# Editing a minibinder against nucleoporin GLE1-like

The binder covered a long, mostly helical surface of a nucleoporin GLE1-like protein from Muroidea, where leucines lay among charged and polar side chains. It was a 69-residue minibinder with two helices. All structures and outcomes were computed, and none was confirmed by experiment.

Target sequence: MPYHRLNSFEMLKKEHKQVMSDLQKMPMEVSDGVNKVKQLIEENVSYSYLHDQVLRDCTELKENIHVLRLKNRLLWEEQTELQESCEELKRLLKEAHEMICDPSAEQQQEQESLDERLKDLLKQKELVAQQEDLAEKLQHHFNVSEMRLDHLQSDFEQVTAQDESLLQTELLQQEH

Starting binder and first lead: MSESFEELSERADRQIEASRKATKYPKQAIAVLKRMKEVYKHGHGEGMRKELIRLLEEALDLYEKARAV

Structure prediction before any mutation:
């Protein structure tokens, strides 16, 4: 009986020690699990903030691209109008010069009475030549503006491609 | 070009405004010269010639204004 009780007592001590060890491990394992869940929640919240930020940035970039494309179209329309005005002005100045400097049969009879107007006509030929020079300067301005439009268009395309690449990268990052 | 949206937008606005200013007085001169063409087609004699000279002078005044821009 003393030997059995000592053996039973030693087994109870061993079981008690094992249960206390298990109980001590259980609170630590639960604490570790709670901390892992908290960490995953914080990571998920951070991922949600990043996702929302990317969506807002993409929306803003799309709106900016739209505004720039609208202004690029307005530039094109203004340059086309300038070009058409330059060509029409050149044509009409040539016609005006011919009307004044190539008189009809009716105007031949008036030529003798126009001595002081001969001075004015010669001055007007110089000013008509200056109008043609202005039309050439407007054509040059159009050519320079067309180059600037091409550069702006290239810049718009480059910025758009960079933004789309960034958007694609952010979307792939979110899938992983 | 590494311009921001705001820089590109402002550059575009400046170029649009410059193009409108460059076109304003030449367009008015074109309208005057078109009237001159109509006077030539339908007019006769000294009255026609005086009106043609007056219209050309008006168009050349618009040219001087265009040069001031």
């Amino acid at each position: 009986m003393p030997y059995h009780r000592l053996n039973s007592f030693e087994m109870l001590k061993k079981e008690h020690k094992q249960v206390m060890s298990d109980l001590q491990k259980m609170p630590m394992e639960v604490s570790d699990g709670v901390n892992k869940v908290k960490q995953l929640i914080e990571e998920n919240v951070s991922y949600s903030y990043l996702h929302d930020q990317v969506l807002r940035d993409c929306t803003e970039l799309k709106e900016n691209i739209h505004v720039l494309r609208l202004k690029n179209r307005l530039l094109w329309e203004e340059q086309t109008e300038l070009q058409e005005s330059c060509e029409e002005l050149k044509r009409l100045l040539k016609e005006a010069h011919e009307m004044i400097c190539d008189p009809s049969a009716e105007q031949q009879q008036e030529q003798e009475s126009l001595d002081e107007r001969l001075k004015d006509l010669l001055k007007q030929k110089e000013l008509v030549a200056q109008q043609e020079d202005l039309a050439e300067k407007l054509q040059h301005h159009f050519n320079v503006s067309e180059m600037r439009l091409d550069h702006l268009q290239s810049d718009f395309e480059q910025v758009t491609a960079q933004d789309e690449s960034l958007l694609q990268t952010e979307l792939l990052q979110q899938e992983h | 070009m590494s311009e921001s949206f705001e820089e590109l937008s402002e550059r575009a606005d400046r170029q649009i405004e410059a193009s409108r200013k460059a076109t304003k007085y030449p367009k008015q001169a074109i309208a005057v010269l078109k009237r001159m063409k109509e006077v030539y087609k339908h007019g006769h004699g000294e009255g026609m010639r005086k009106e043609l000279i007056r219209l050309l002078e008006e168009a050349l005044d618009l040219y001087e204004k265009a040069r001031a821009v």

## 1. A12E

The A12E design was expected to bind more weakly than the current lead. In the binder's first helix, Ala12 had rested against target Lys71, and with glutamate the binder could not be placed reliably. Despite its complementary charge, glutamate may have been too large.

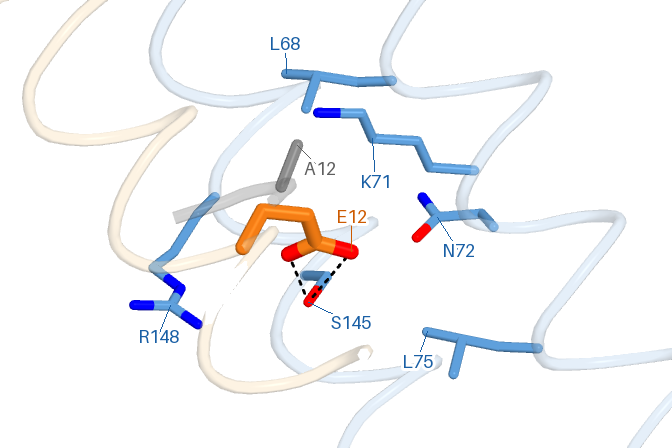
A12E near target Leu68, Lys71 and Leu75, with the old side chain gray, the new one orange and target residues blue. Here and below, any dashes link polar atoms that lie close in one sampled model; the text goes by what most predictions agree on, which may be fewer bonds.

## 2. L8S

With L8S in place, the binder was predicted to underperform the current lead. Its first-helix Leu8 had lain against target Leu68, Asp155 and Phe156, whereas the serine design had no dependable pose. A small polar side chain probably could not replace that hydrophobic contact.

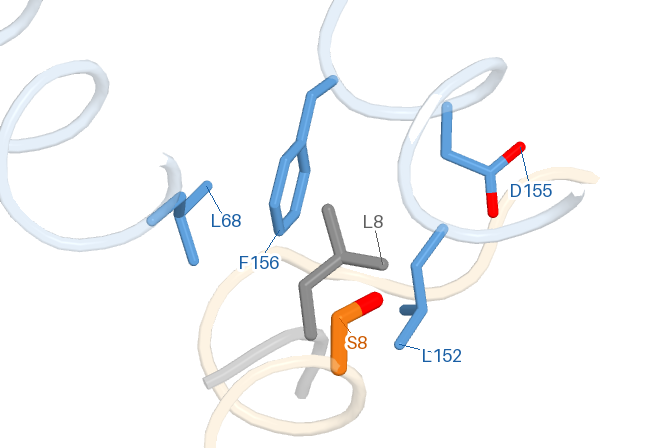
L8S beside target Leu68, Asp155 and Phe156.

## 3. K27R and I30A

Once K27R and I30A were made, the modelled grip was looser than the current lead's. In the binder's first helix, Lys27 had paired with target Glu81, and Ile30 had nestled among target Ser85, Glu88, Leu89 and Leu92. No convincing complex emerged. Since arginine kept the charge, losing isoleucine's bulk seemed the likelier cause, though neither edit was tested alone.

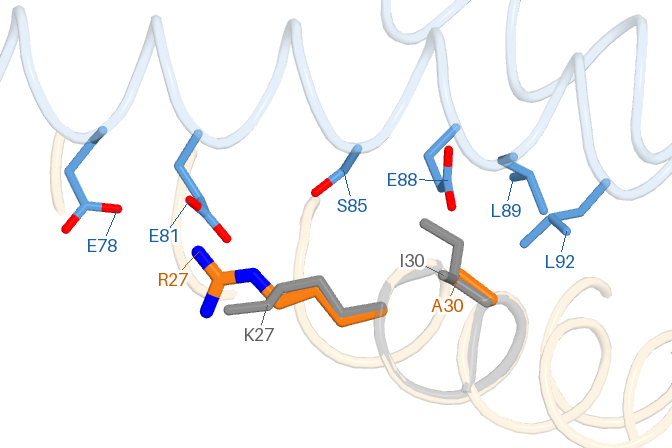
K27R and I30A with target Glu81, Ser85, Leu89 and Leu92.

## 4. K37T

Compared with the current lead, the K37T design showed about the same predicted affinity. The binder's first-helix Lys37 had formed a salt bridge with target Glu95 but also sat near the target's positive Arg91. Threonine touched target Met99 instead, perhaps shedding an attraction and a repulsion together. The edit was not kept.

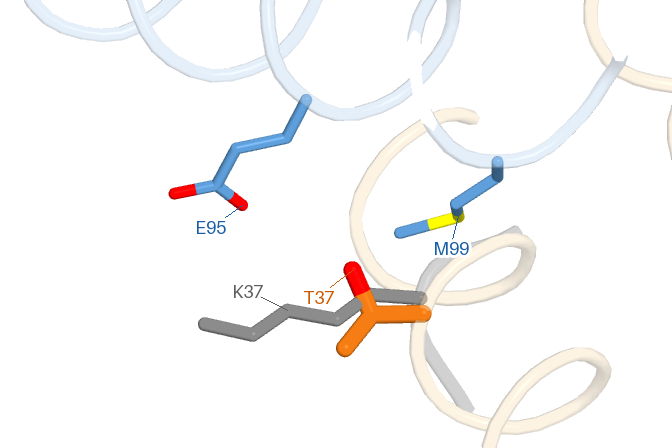
K37T beside target Glu95 and Met99.

## 5. S19D and R20G

For S19D with R20G, computed binding was weaker than the current lead's. Both first-helix residues had touched target Glu78, the arginine through a salt bridge, and the new pose was uncertain. Aspartate may have repelled Glu78, while glycine removed its partner and could have loosened the helix.

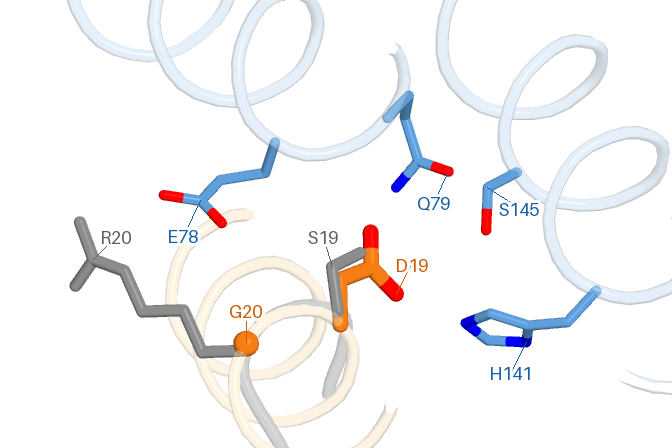
S19D and R20G near target Glu78 and Gln79.

## 6. Q15E and M36I

The design with Q15E and M36I was expected to bind less tightly than the current lead. The binder's Gln15 had touched target Leu75 and hydrogen-bonded to target Ser145. Further along the first helix, Met36 had covered target Ala96, Met99 and Ile100. With no reliable new pose, the added charge and the branched side chain both remained suspects.

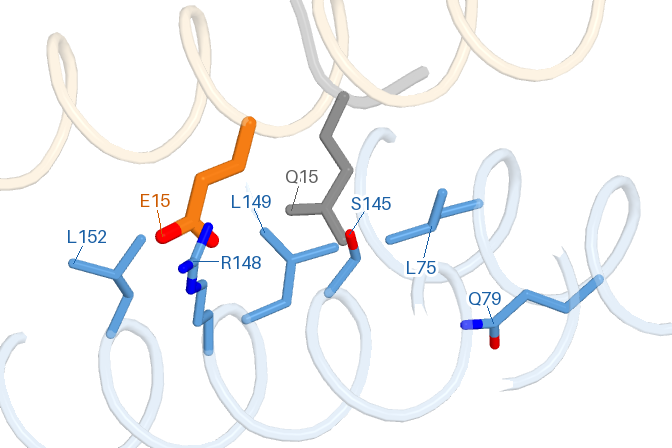
Q15E near target Leu75, Ser145 and Arg148.

## 7. R49N and E57R

With R49N and E57R in place, the binder was predicted to outbind the current lead by a wide margin. In its second helix, Arg49 had leaned on target Leu114, while Glu57 had no steady partner. The new Asn49 touched target Ile100 and hydrogen-bonded to the target's Gln107 and Cys101 backbone. Binder Arg57 took over the Leu114 contact and formed a salt bridge with target Glu110.

Both side chains seemed to suit this partly polar patch, but the pose also shifted, and neither edit could be credited alone. This design became the current lead.

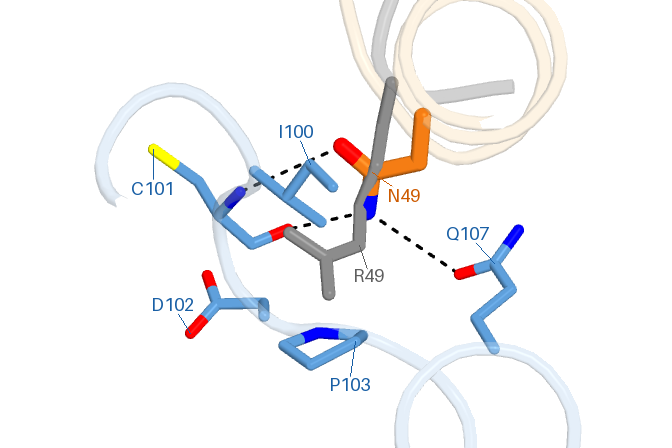
R49N beside target Ile100, Cys101 and Gln107.

## 8. R67A

Once R67A was made, the binder was predicted to grip more loosely than the current lead. Near the end of its second helix, Arg67 had hydrogen-bonded to a target loop at Gln124 and Lys125. Alanine made no lasting contact, suggesting that arginine's reach and hydrogen-bond donors mattered.

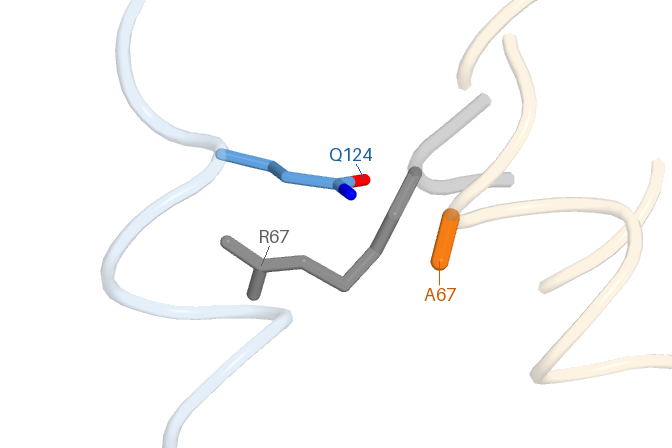
R67A beside target Gln124.

## 9. T23N and A59I

Against the current lead, the binder carrying T23N and A59I showed essentially unchanged computed affinity. Its Asn23 kept threonine's contact with target Glu81 and added hydrogen bonds to the target's Glu78 and Leu82 backbone. Its Ile59 settled against target Leu93, which alanine had only grazed. However, binder Ile30 lost target Glu88 and Leu89, possibly offsetting the gains. Neither edit was kept.

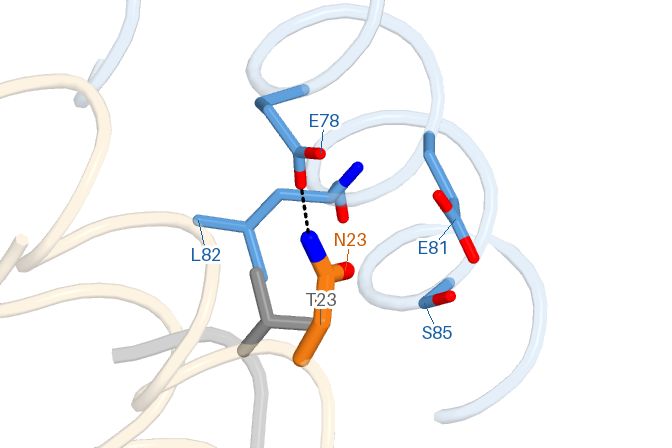
T23N among target Glu78, Glu81 and Leu82.

## 10. L60R

For L60R, predicted binding was far weaker than the current lead's. The binder's second-helix Leu60 had sat among target Leu93, Leu114 and Leu118, and the arginine design found no trustworthy pose. Burying a charge among these leucines was probably costly.

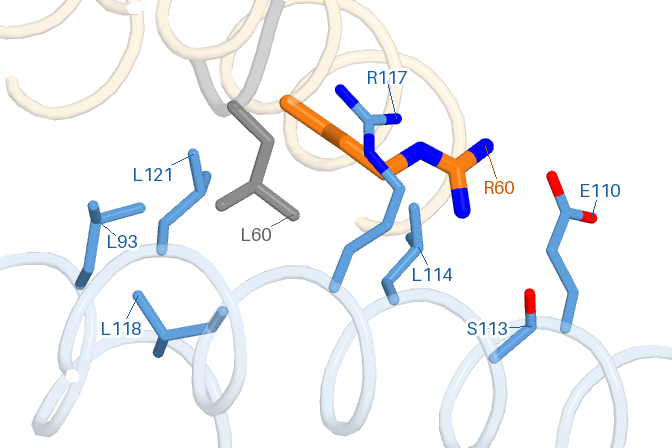
L60R with target Leu93, Leu114 and Leu118.

## 11. I53L and L60G

The design with I53L and L60G was expected to bind far more weakly than the current lead. The binder's second-helix Ile53 had contacted target Ile100, Gln107 and Glu110, and the new placement was unresolved. Glycine at binder position 60 offered the target's leucines no side chain, a plausible cause, although I53L may have contributed.

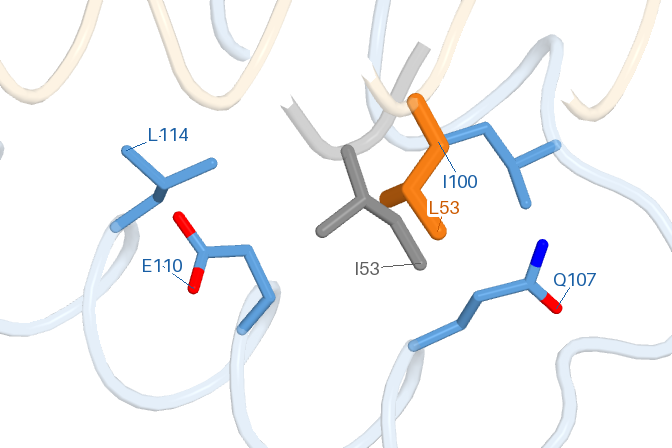
I53L near target Ile100, Gln107 and Glu110.

## 12. A12W and I16Y

With A12W and I16Y in place, the modelled binder fell far short of the current lead. Its Trp12 reached beyond target Lys71 to Leu68, Asn72 and Gln131. Its Tyr16 kept isoleucine's contact with target Leu74 but traded Lys71 and Leu75 for Glu78. The pose shifted, and binder Leu8 lost target Lys137, Leu138 and His141. The bulky rings may have pushed the first helix out of position.

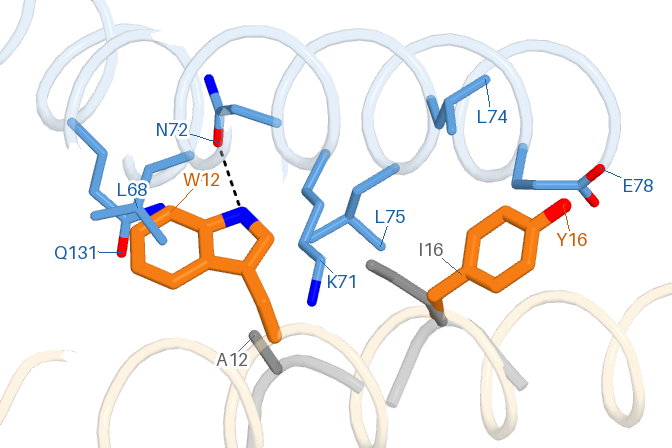
A12W and I16Y among target Lys71, Asn72, Leu74 and Glu78.

## 13. D13K

Once D13K was made, the predicted grip was far looser than the current lead's. The binder's first-helix Asp13 had formed a salt bridge with target Lys71, and the edited complex could not be modelled with confidence. Reversing the charge presumably turned attraction into repulsion.

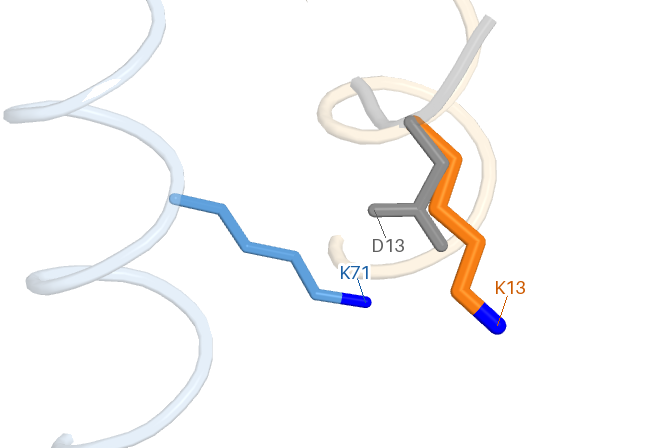
D13K beside target Lys71.

## 14. N49E and A59G

Relative to the current lead, the binder carrying N49E and A59G showed a large loss of predicted affinity. Its Asn49 had hydrogen-bonded to the target's Cys101 backbone and Gln107, while its Ala59 had brushed target Leu93. No clear pose remained. Glutamate's side chain cannot donate hydrogen bonds and glycine tends to destabilize helices, so either edit could have been responsible.

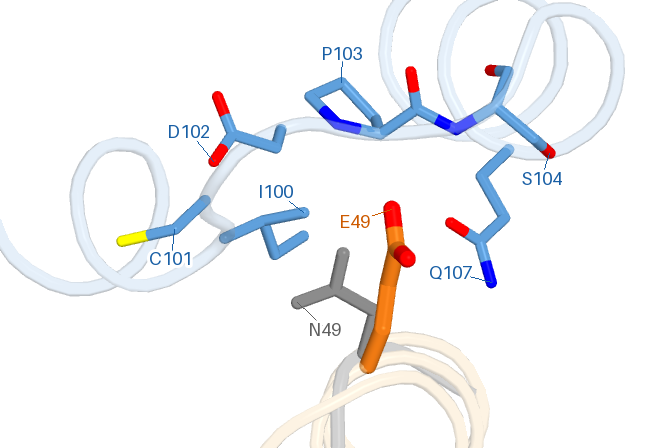
N49E near target Cys101, Asp102 and Gln107.

## 15. R57V

For R57V, computed binding was on par with the current lead's. Valine lost the salt bridge to target Glu110 but stayed against target Leu114. That bridge therefore seemed dispensable, and the gain in design 7 may have come from binder Asn49, from removing binder Glu57, or both. Arginine was retained.

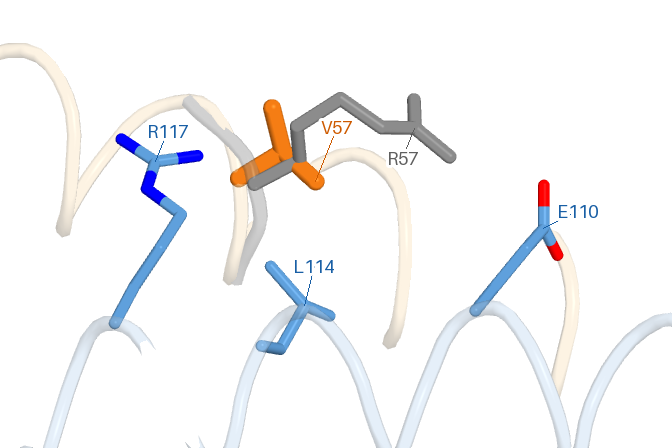
R57V with target Glu110, Leu114 and Arg117.

## 16. P26L

The P26L design was expected to bind more tightly than the current lead. The binder's first-helix Pro26 had touched target Leu82, Ser85 and Cys86. Leucine kept only Ser85 and Cys86, so local contacts did not explain the gain. Removing proline may have relaxed the helix; among other rearrangements, binder Lys34 regained a salt bridge with target Glu88. The edit was kept.

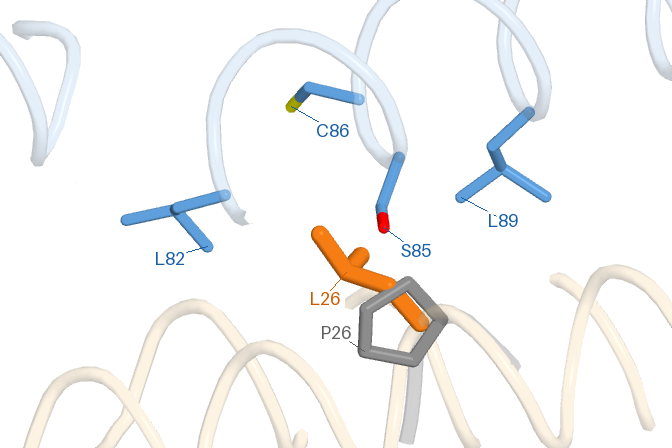
P26L beside target Leu82, Ser85 and Cys86.

## What the target wanted

Design 16, carrying P26L, R49N and E57R, was the best overall and was predicted to bind far better than the starting binder.

Final sequence: MSESFEELSERADRQIEASRKATKYLKQAIAVLKRMKEVYKHGHGEGMNKELIRLLREALDLYEKARAV

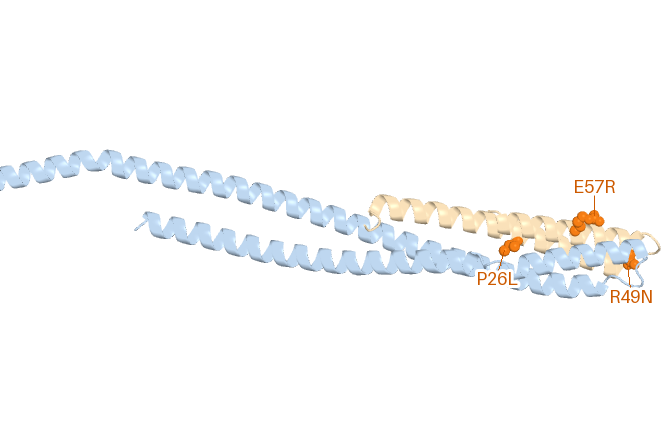
The whole final complex, with the target pale blue, the binder pale orange and side chains changed from the start as orange spheres.

Along the binder's first helix, the predictions favored hydrophobic Leu8, a small residue at 12, acidic Asp13 opposite target Lys71, and leucine over proline at 26. Paired edits gave less direct support for binder Arg20 opposite target Glu78 and binder Ile30 against target Leu89 and Leu92.

Along the second helix, they favored Leu60 within the target's leucine cluster, long, hydrogen-bonding Arg67 at the target's Gln124 loop, and probably neutral, polar Asn49 beside target Cys101. Binder positions 37 and 57 tolerated losing their salt bridges, and 23 and 59 accepted asparagine and isoleucine together.

The predictions argued against placing a charge among the target's leucines, facing target Lys71 with a positive residue, or shortening well-packed hydrophobic side chains. They also disfavored paired aromatic rings at binder positions 12 and 16, and every design that put glycine into a helix, though glycine was never tested alone.